# A minibinder for a Halomicrobium winged helix-turn-helix protein

## The starting design

The target is a winged helix-turn-helix domain-containing protein from Halomicrobium, possibly just one domain of it. All structures and binding effects here are evaluated computationally, and none is measured.

Target sequence: MKQENAPKQSTEDLLEILADPRRRFVLSHLSRNGPATLYELSSRLAEVEDVDSAADCPDSLTTQLYHVHLPKLEEAGLITYDPVNHDVEPVDIDDERISGLLRLASEADDVSE

Starting binder, 74 residues: SIEKLEYDKEKGTITITTEKGVTATLPASFALGVAKALKKSGDESVLEPLEEEDAEILIALADNADKIEELLNA

In silico complex, binder last:
């Protein structure tokens, strides 16, 4: 085997990850509250997005987190996911580079309004 | 400044290439939002932990926010 260390995420890779507000929500939630289950994340996301008037529901959000967002976050080395217990744990996301980019990405949403 | 700024409307991405040849591709509306946020705040603290090439990308976005906006609105 040539190399076993996970590659360091580039800023471009992180910004692509952080371009999605649902992925930003997951990282912010884990940073603030620590590990959470898939279902806790989807329930809190549904509350934030006010899905009463949207096409997405909690089950749809759970499906999107499970199939799209959590896999992308795990591939980038930002979380670990336990598919047996559905536990999501953060990986060093309090790092200055990651937290700074997350804040910048969140401010980008505010400026665009 | 920059060498190249491209908008791929089908993918919805912006590709920026700096004068030193550093290239990045980002979702277009997000790239504009980041560029405006960094230009408006002037808060360069986000750049401190970054590699030089990575900081160069963010600076190039901020410096070219108006051009990016024109491309997306064209």
């Amino acid at each position: 085997m040539k190399q076993e260390n996970a590659p360091k995420q580039s800023t471009e890779d992180l910004l692509e990850i952080l371009a999605d507000p649902r992925r930003r929500f997951v990282l912010s939630h884990l940073s603030r509250n620590g590990p959470a289950t898939l279902y806790e994340l989807s329930s809190r996301l549904a509350e934030v997005e006010d899905v009463d008037s949207a096409a997405d529901c909690p089950d749809s959000l759970t499906t999107q987190l499970y199939h799209v967002h959590l896999p992308k976050l795990e591939e980038a080395g930002l979380i670990t996911y336990d598919p047996v217990n559905h536990d999501v744990e953060p990986v060093d996301i309090d790092d200055e580079r990651i937290s700074g980019l997350l804040r910048l990405a969140s401010e980008a949403d505010d400026v665009s309004e | 400044s920059i060498e190249k700024l491209e908008y791929d409307k089908e993918k919805g991405t912006i590709t920026i290439t700096t004068e030193k040849g550093v290239t990045a591709t980002l979702p277009a509306s997000f790239a504009l939002g980041v560029a405006k946020a960094l230009k408006k705040s002037g808060d360069e603290s986000v750049l401190e932990p970054l590699e030089e090439e990575d900081a160069e990308i963010l600076i190039a976005l901020a410096d070219n926010a108006d051009k990016i906006e024109e491309l997306l609105n064209a």

The binder's third strand lies along target Glu12, Leu15 and Ala19. Its helix 1 runs from there toward target Leu104, Glu107 and Val111. The following loop covers the target's Glu96 to Arg103 stretch, and helix 2 reaches target Thr11 and Leu104.

Each candidate mutates the incumbent, the best design so far, and is compared with it. Mutated residues are always the binder's, and the partners they contact are the target's.

## The binder's helices and the target's termini

V34R + K36R changes two helix 1 residues, which rest on target Leu104 and Val111 respectively. With this pair, binding is expected to fall far below the incumbent's. No reliable pose emerges. A charged arginine probably suits the nonpolar surface at Leu104 poorly, though neither mutation is tested alone.

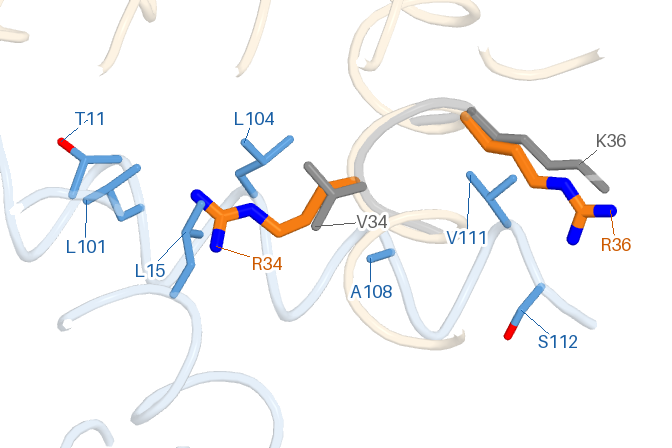
V34R + K36R overlaid on the earlier pose near target Leu104 and Val111, with old side chains gray, new ones orange and target residues blue. In every panel, a dashed line is a polar contact in that particular model; the text counts only contacts that most of the models share.

D54S shortens a helix 2 aspartate that packs against and hydrogen-bonds to target Thr11. It makes essentially no difference to predicted binding and is not kept. Serine preserves the hydrogen bond, which may be enough here.

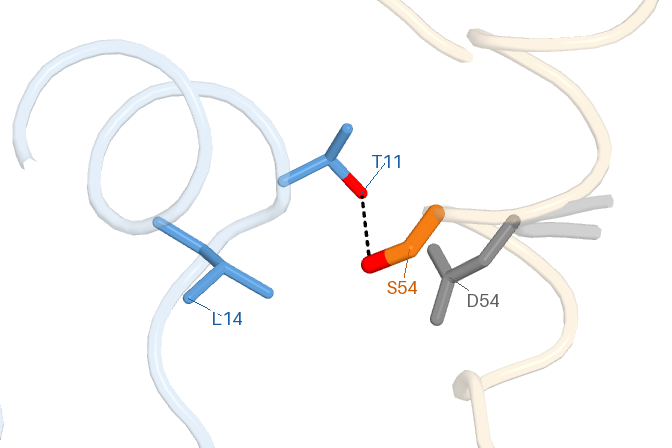
D54S beside target Thr11 and Leu14.

S29H + G33R enlarges two helix 1 residues: Ser29 has no lasting partner, and Gly33 only grazes target Ala108. The binder bearing both is predicted to outperform the incumbent and replaces it. His29 hydrogen-bonds to target Glu113. Arg33 packs on Ala108, bonds to its backbone, and forms salt bridges with Asp109 and Glu113. Together they likely help by engaging the target's acidic tail.

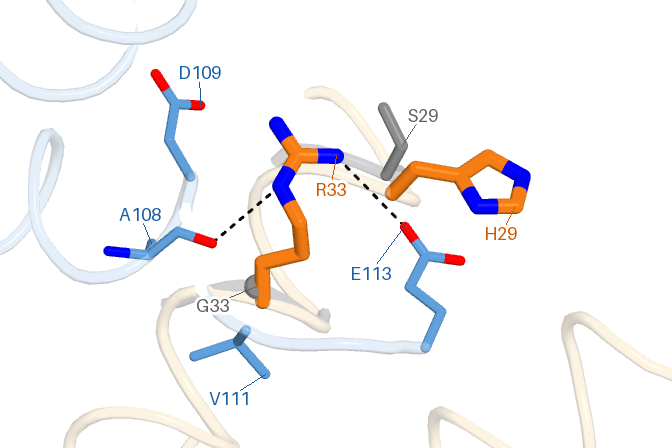
S29H + G33R with target Ala108, Asp109 and Glu113.

V34L + K36L + E69R comes next. Val34 touches target Leu104, Lys36 touches Val111 and bonds to the Ser112 backbone, and Glu69 in helix 2 hardly reaches Glu113. Modelled binding surpasses the incumbent's, and all three mutations carry forward. Leu34 spans target Leu15, Leu104 and Ala105, Leu36 stays on Val111, and Arg69 bonds to the Glu113 backbone. Fuller nonpolar packing plausibly outweighs Arg33's lost bridge to Asp109, but the credit is shared.

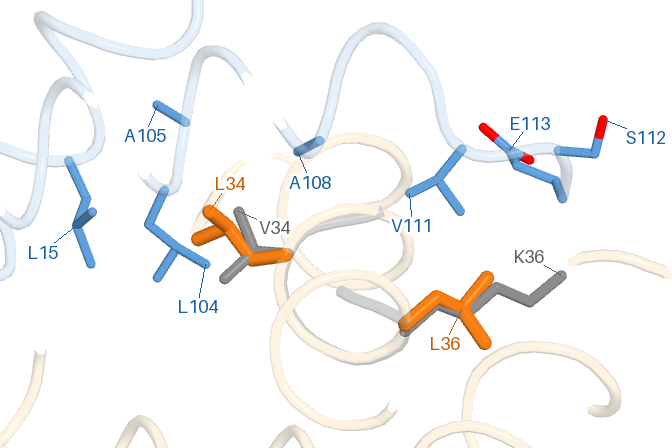
V34L + K36L with target Leu15, Leu104, Ala105 and Val111.

## Binder position 30 and its neighbours

F30Y adds a hydroxyl to the helix 1 ring that sits among target Leu15, Leu18, Ala19 and Ala105. Binding is expected to stay level, so the incumbent stands. Tyrosine bonds to the Leu15 backbone but leaves Leu18 and Ala105, apparently an even trade.

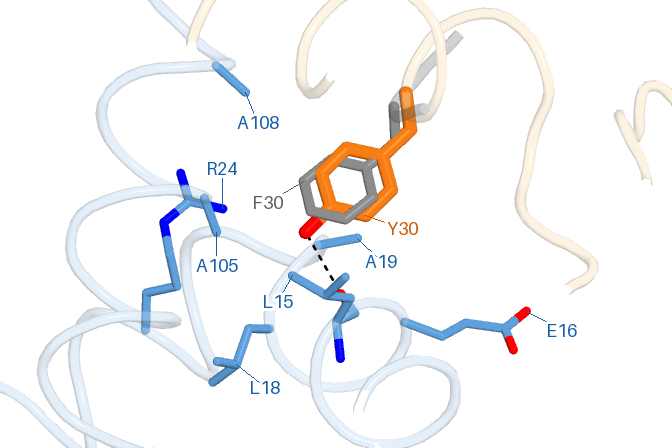
F30Y among target Leu15, Leu18, Ala19 and Ala105.

H29E + L36N replaces the histidine bonded to target Glu113 and the leucine on Val111. It makes predicted binding much weaker and is dropped. Neither new residue finds a steady partner, and binder Leu32 and Arg33 also lose Glu113. Charge repulsion and lost nonpolar contact could both release the tail.

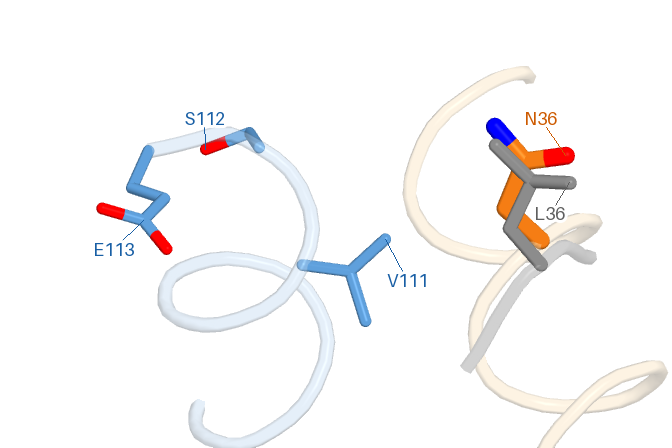
L36N near target Val111, Ser112 and Glu113.

F30I + V46I alters the ring by target Leu15 and a loop valine on Gly100. This binder is predicted to underperform the incumbent badly and is set aside. Ile46 adds target Leu104, but Ile30 touches only Glu16 and Ala19, and binder His29 loses Glu113. A short, branched side chain may not fill the ring's space.

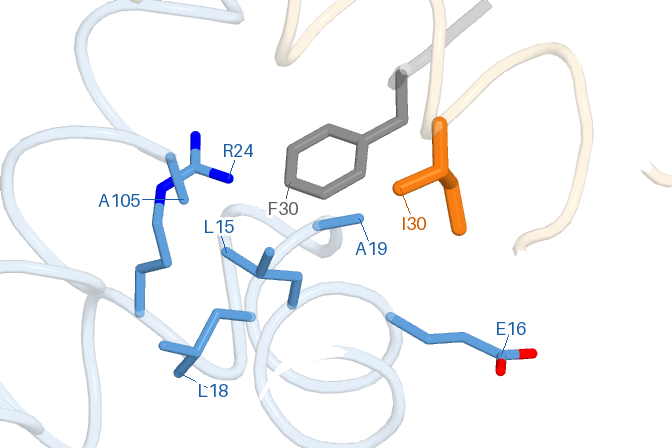
F30I with target Leu15, Glu16, Leu18 and Ala19.

P27E + F30G + L58Q changes the strand proline on target Ala19, the same ring, and a helix 2 leucine that skims Leu15, Leu101 and Leu104. Computed binding trails the incumbent's by a wide margin, so nothing is kept. The complex has no dependable pose, probably because so much nonpolar surface disappears at once.

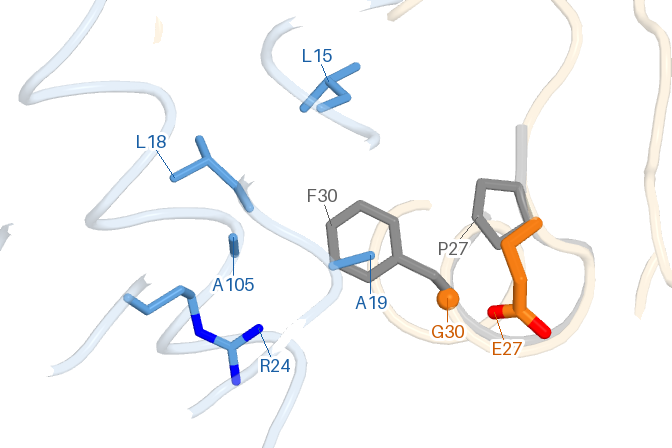
P27E + F30G overlaid on the earlier pose near target Leu15, Leu18 and Ala19.

L26M + F30M + L38I swaps the ring along with the leucines on target Leu15 (from the strand) and Leu104 (from helix 1). Binding is expected to drop sharply, and the incumbent stays. All three positions keep their partners, so their own contacts do not explain the result. Elsewhere, binder His29 loses Glu113 and Arg33 approaches the like-charged target Arg24.

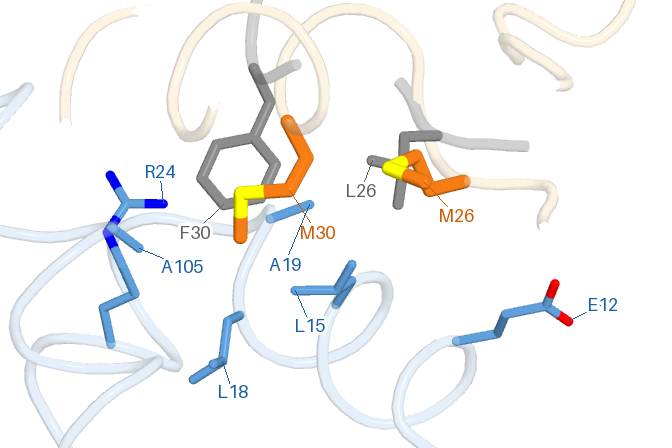
L26M + F30M with target Leu15, Leu18, Ala19 and Ala105.

F30W enlarges the ring lying between target Leu15 and Ala105. It leaves predicted binding about the same and is not adopted. Tryptophan bonds to the Leu15 backbone and packs on Ala19, Ala105 and Ala108. The site seems to accept aromatic rings of different sizes.

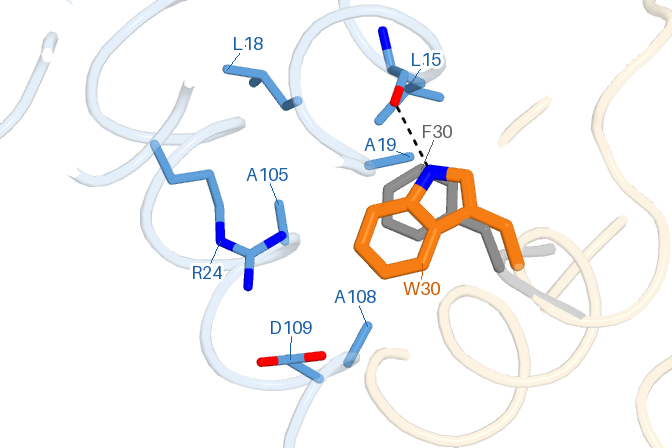
F30W among target Leu15, Ala19, Ala105 and Ala108.

## The target's Arg97 region and acidic end

L50W enlarges a loop leucine resting on target Arg97 and Leu101. The binder bearing it is predicted to fall well short of the incumbent and is discarded. Tryptophan keeps both partners and adds Thr11 and Leu14, yet binder His29 and Leu32 lose Glu113, and Arg33 nears target Arg24. The extra bulk may disturb how the binder sits.

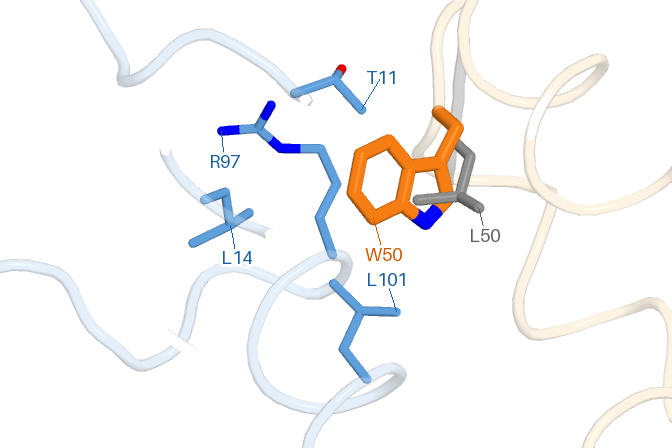
L50W with target Thr11, Leu14, Arg97 and Leu101.

L26I + A37R changes the strand leucine on target Leu15 and a helix 1 alanine on Ala108. Modelled binding exceeds the incumbent's, and this candidate takes over. Ile26 stays on Leu15, while Arg37 lies along Leu104, Ala108 and Val111 and forms a salt bridge with Glu107. Arginine's long stem and charged tip suit this mixed surface, although its effect is not isolated.

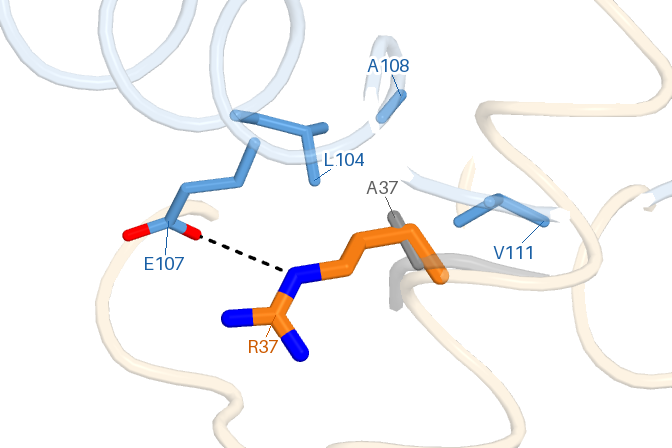
A37R with target Leu104, Glu107, Ala108 and Val111.

H29D puts an acid in place of the histidine bonded to target Glu113. Binding is expected to decrease steeply, so His29 stays. Asp29 has no stable contact, and binder Arg33 loses its bridge to Glu113, though it regains Asp109. As with glutamate here, repulsion of the acidic tail is the likely cause.

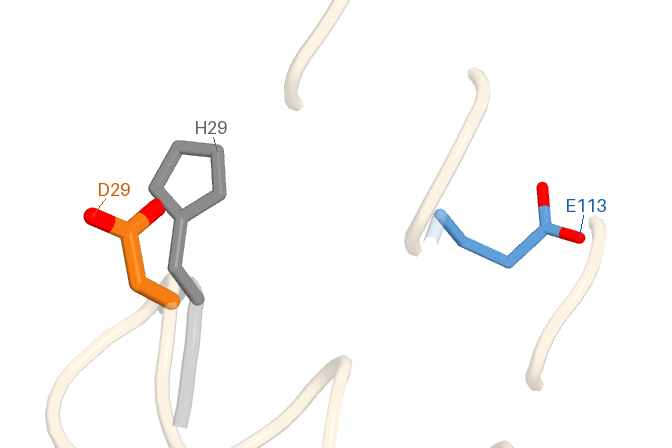
H29D near target Glu113.

P49G removes a loop proline that packs on target Glu96 and Arg97. It makes predicted binding stronger and joins the incumbent. Glycine itself scarcely contacts either residue, but binder Leu50 gains Leu101, Glu51 gains Arg97 and Leu36 gains Glu113, while some packing elsewhere is lost. A more flexible loop may let its neighbours settle better.

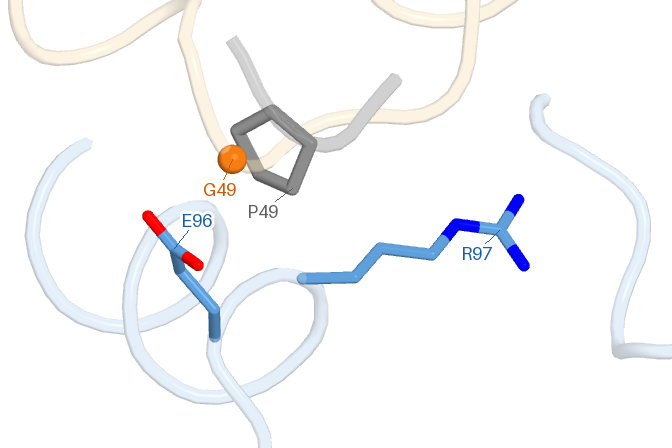
P49G beside target Glu96 and Arg97.

D54N neutralizes the helix 2 aspartate, which now both hydrogen-bonds to target Thr11 and forms a salt bridge with Arg97. This binder is predicted to perform far worse than the incumbent and is dropped. Asn54 only packs on Thr11, and binder Leu50 and Glu51 lose their recent gains. Serine was tolerated earlier, but it kept a bond to Thr11 and had no salt bridge to lose, which may explain the difference.

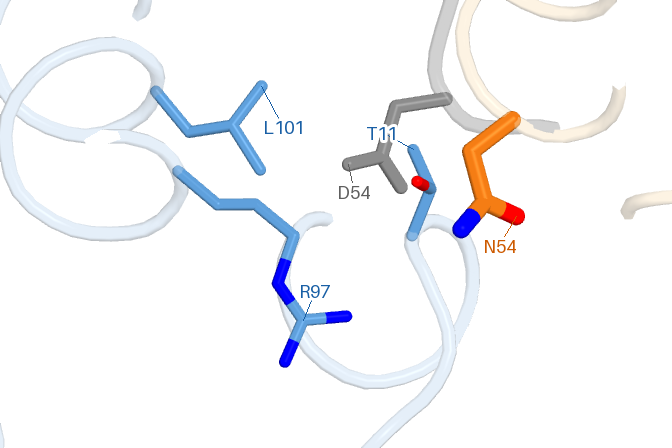
D54N with target Thr11, Arg97 and Leu101.

## Helix 1 against target Leu15 and Leu104

L34P replaces the helix 1 leucine on target Leu104. Computed binding lags far behind the incumbent's, and the mutation is rejected. No convincing pose forms, probably because proline disrupts the helix that carries much of the interface.

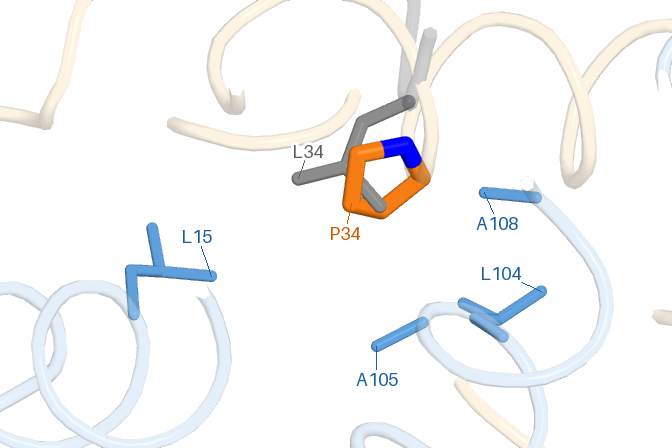
L34P near target Leu15, Leu104, Ala105 and Ala108.

L34V returns that same Leu104 contact to its starting valine. Binding is expected to decrease greatly, so Leu34 stays. Valine still touches Leu104, but the pose shifts: binder His29 loses Glu113, and binder Arg33 and Glu48 approach the like charges of target Arg24 and Glu96. Leucine's longer reach appears to keep this design seated.

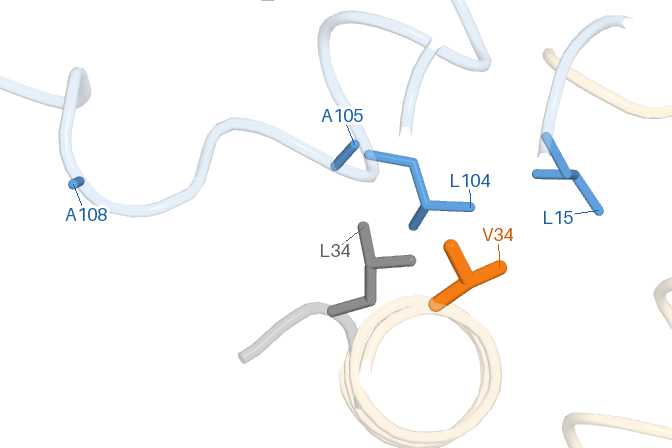
L34V near target Leu15, Leu104 and Ala105.

F30Q + R37Q + L58F changes the ring by target Leu15, the arginine paired with Glu107, and the helix 2 leucine on Leu104. It makes predicted binding much weaker and is not kept. Phe58 spreads over Thr11, Leu15, Leu101 and Leu104. However, Gln30 gives up Leu18 and Ala105 while bonding to the Leu15 backbone, Gln37 cannot form the salt bridge, and binder His29 loses Glu113. Any of these changes could contribute.

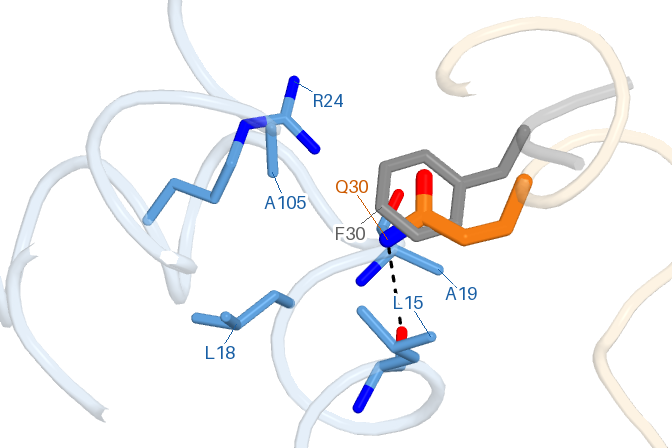
F30Q among target Leu15, Leu18, Ala19 and Ala105.

## The assembled interface

The best design carries L26I + S29H + G33R + V34L + K36L + A37R + P49G + E69R. It is predicted to bind far better than the start, with a confidently modelled interface.

Final sequence: SIEKLEYDKEKGTITITTEKGVTATIPAHFALRLALRLKKSGDESVLEGLEEEDAEILIALADNADKIRELLNA

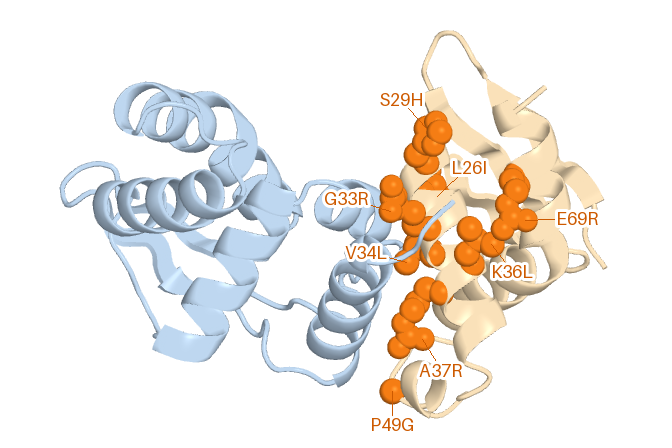
The final complex, with the target pale blue, the binder pale orange and side chains that differ from the start as orange spheres.

## What this target wants

The predictions favor a nonpolar centre on target Leu15, Leu18, Ala19, Leu104 and Ala105. Binder position 30 suits an aromatic ring, with phenylalanine, tyrosine and tryptophan about equal. Every nonaromatic replacement fares poorly, though always alongside other mutations. Position 34 favors leucine over valine or proline.

Along the target's acidic end, the favored arrangement is His29 and Arg33 on Glu113, Arg37 on Glu107, and Leu36 on Val111, all introduced in combinations. Near target Thr11 and Arg97, the predictions favor a flexible Gly49, a moderately sized Leu50, and an Asp54 that engages both residues.

They argue against acids at position 29, proline at 34, tryptophan at 50 and asparagine at 54. Added local contact is not enough, since many of the weakest candidates keep or gain packing while losing hold of target Glu113.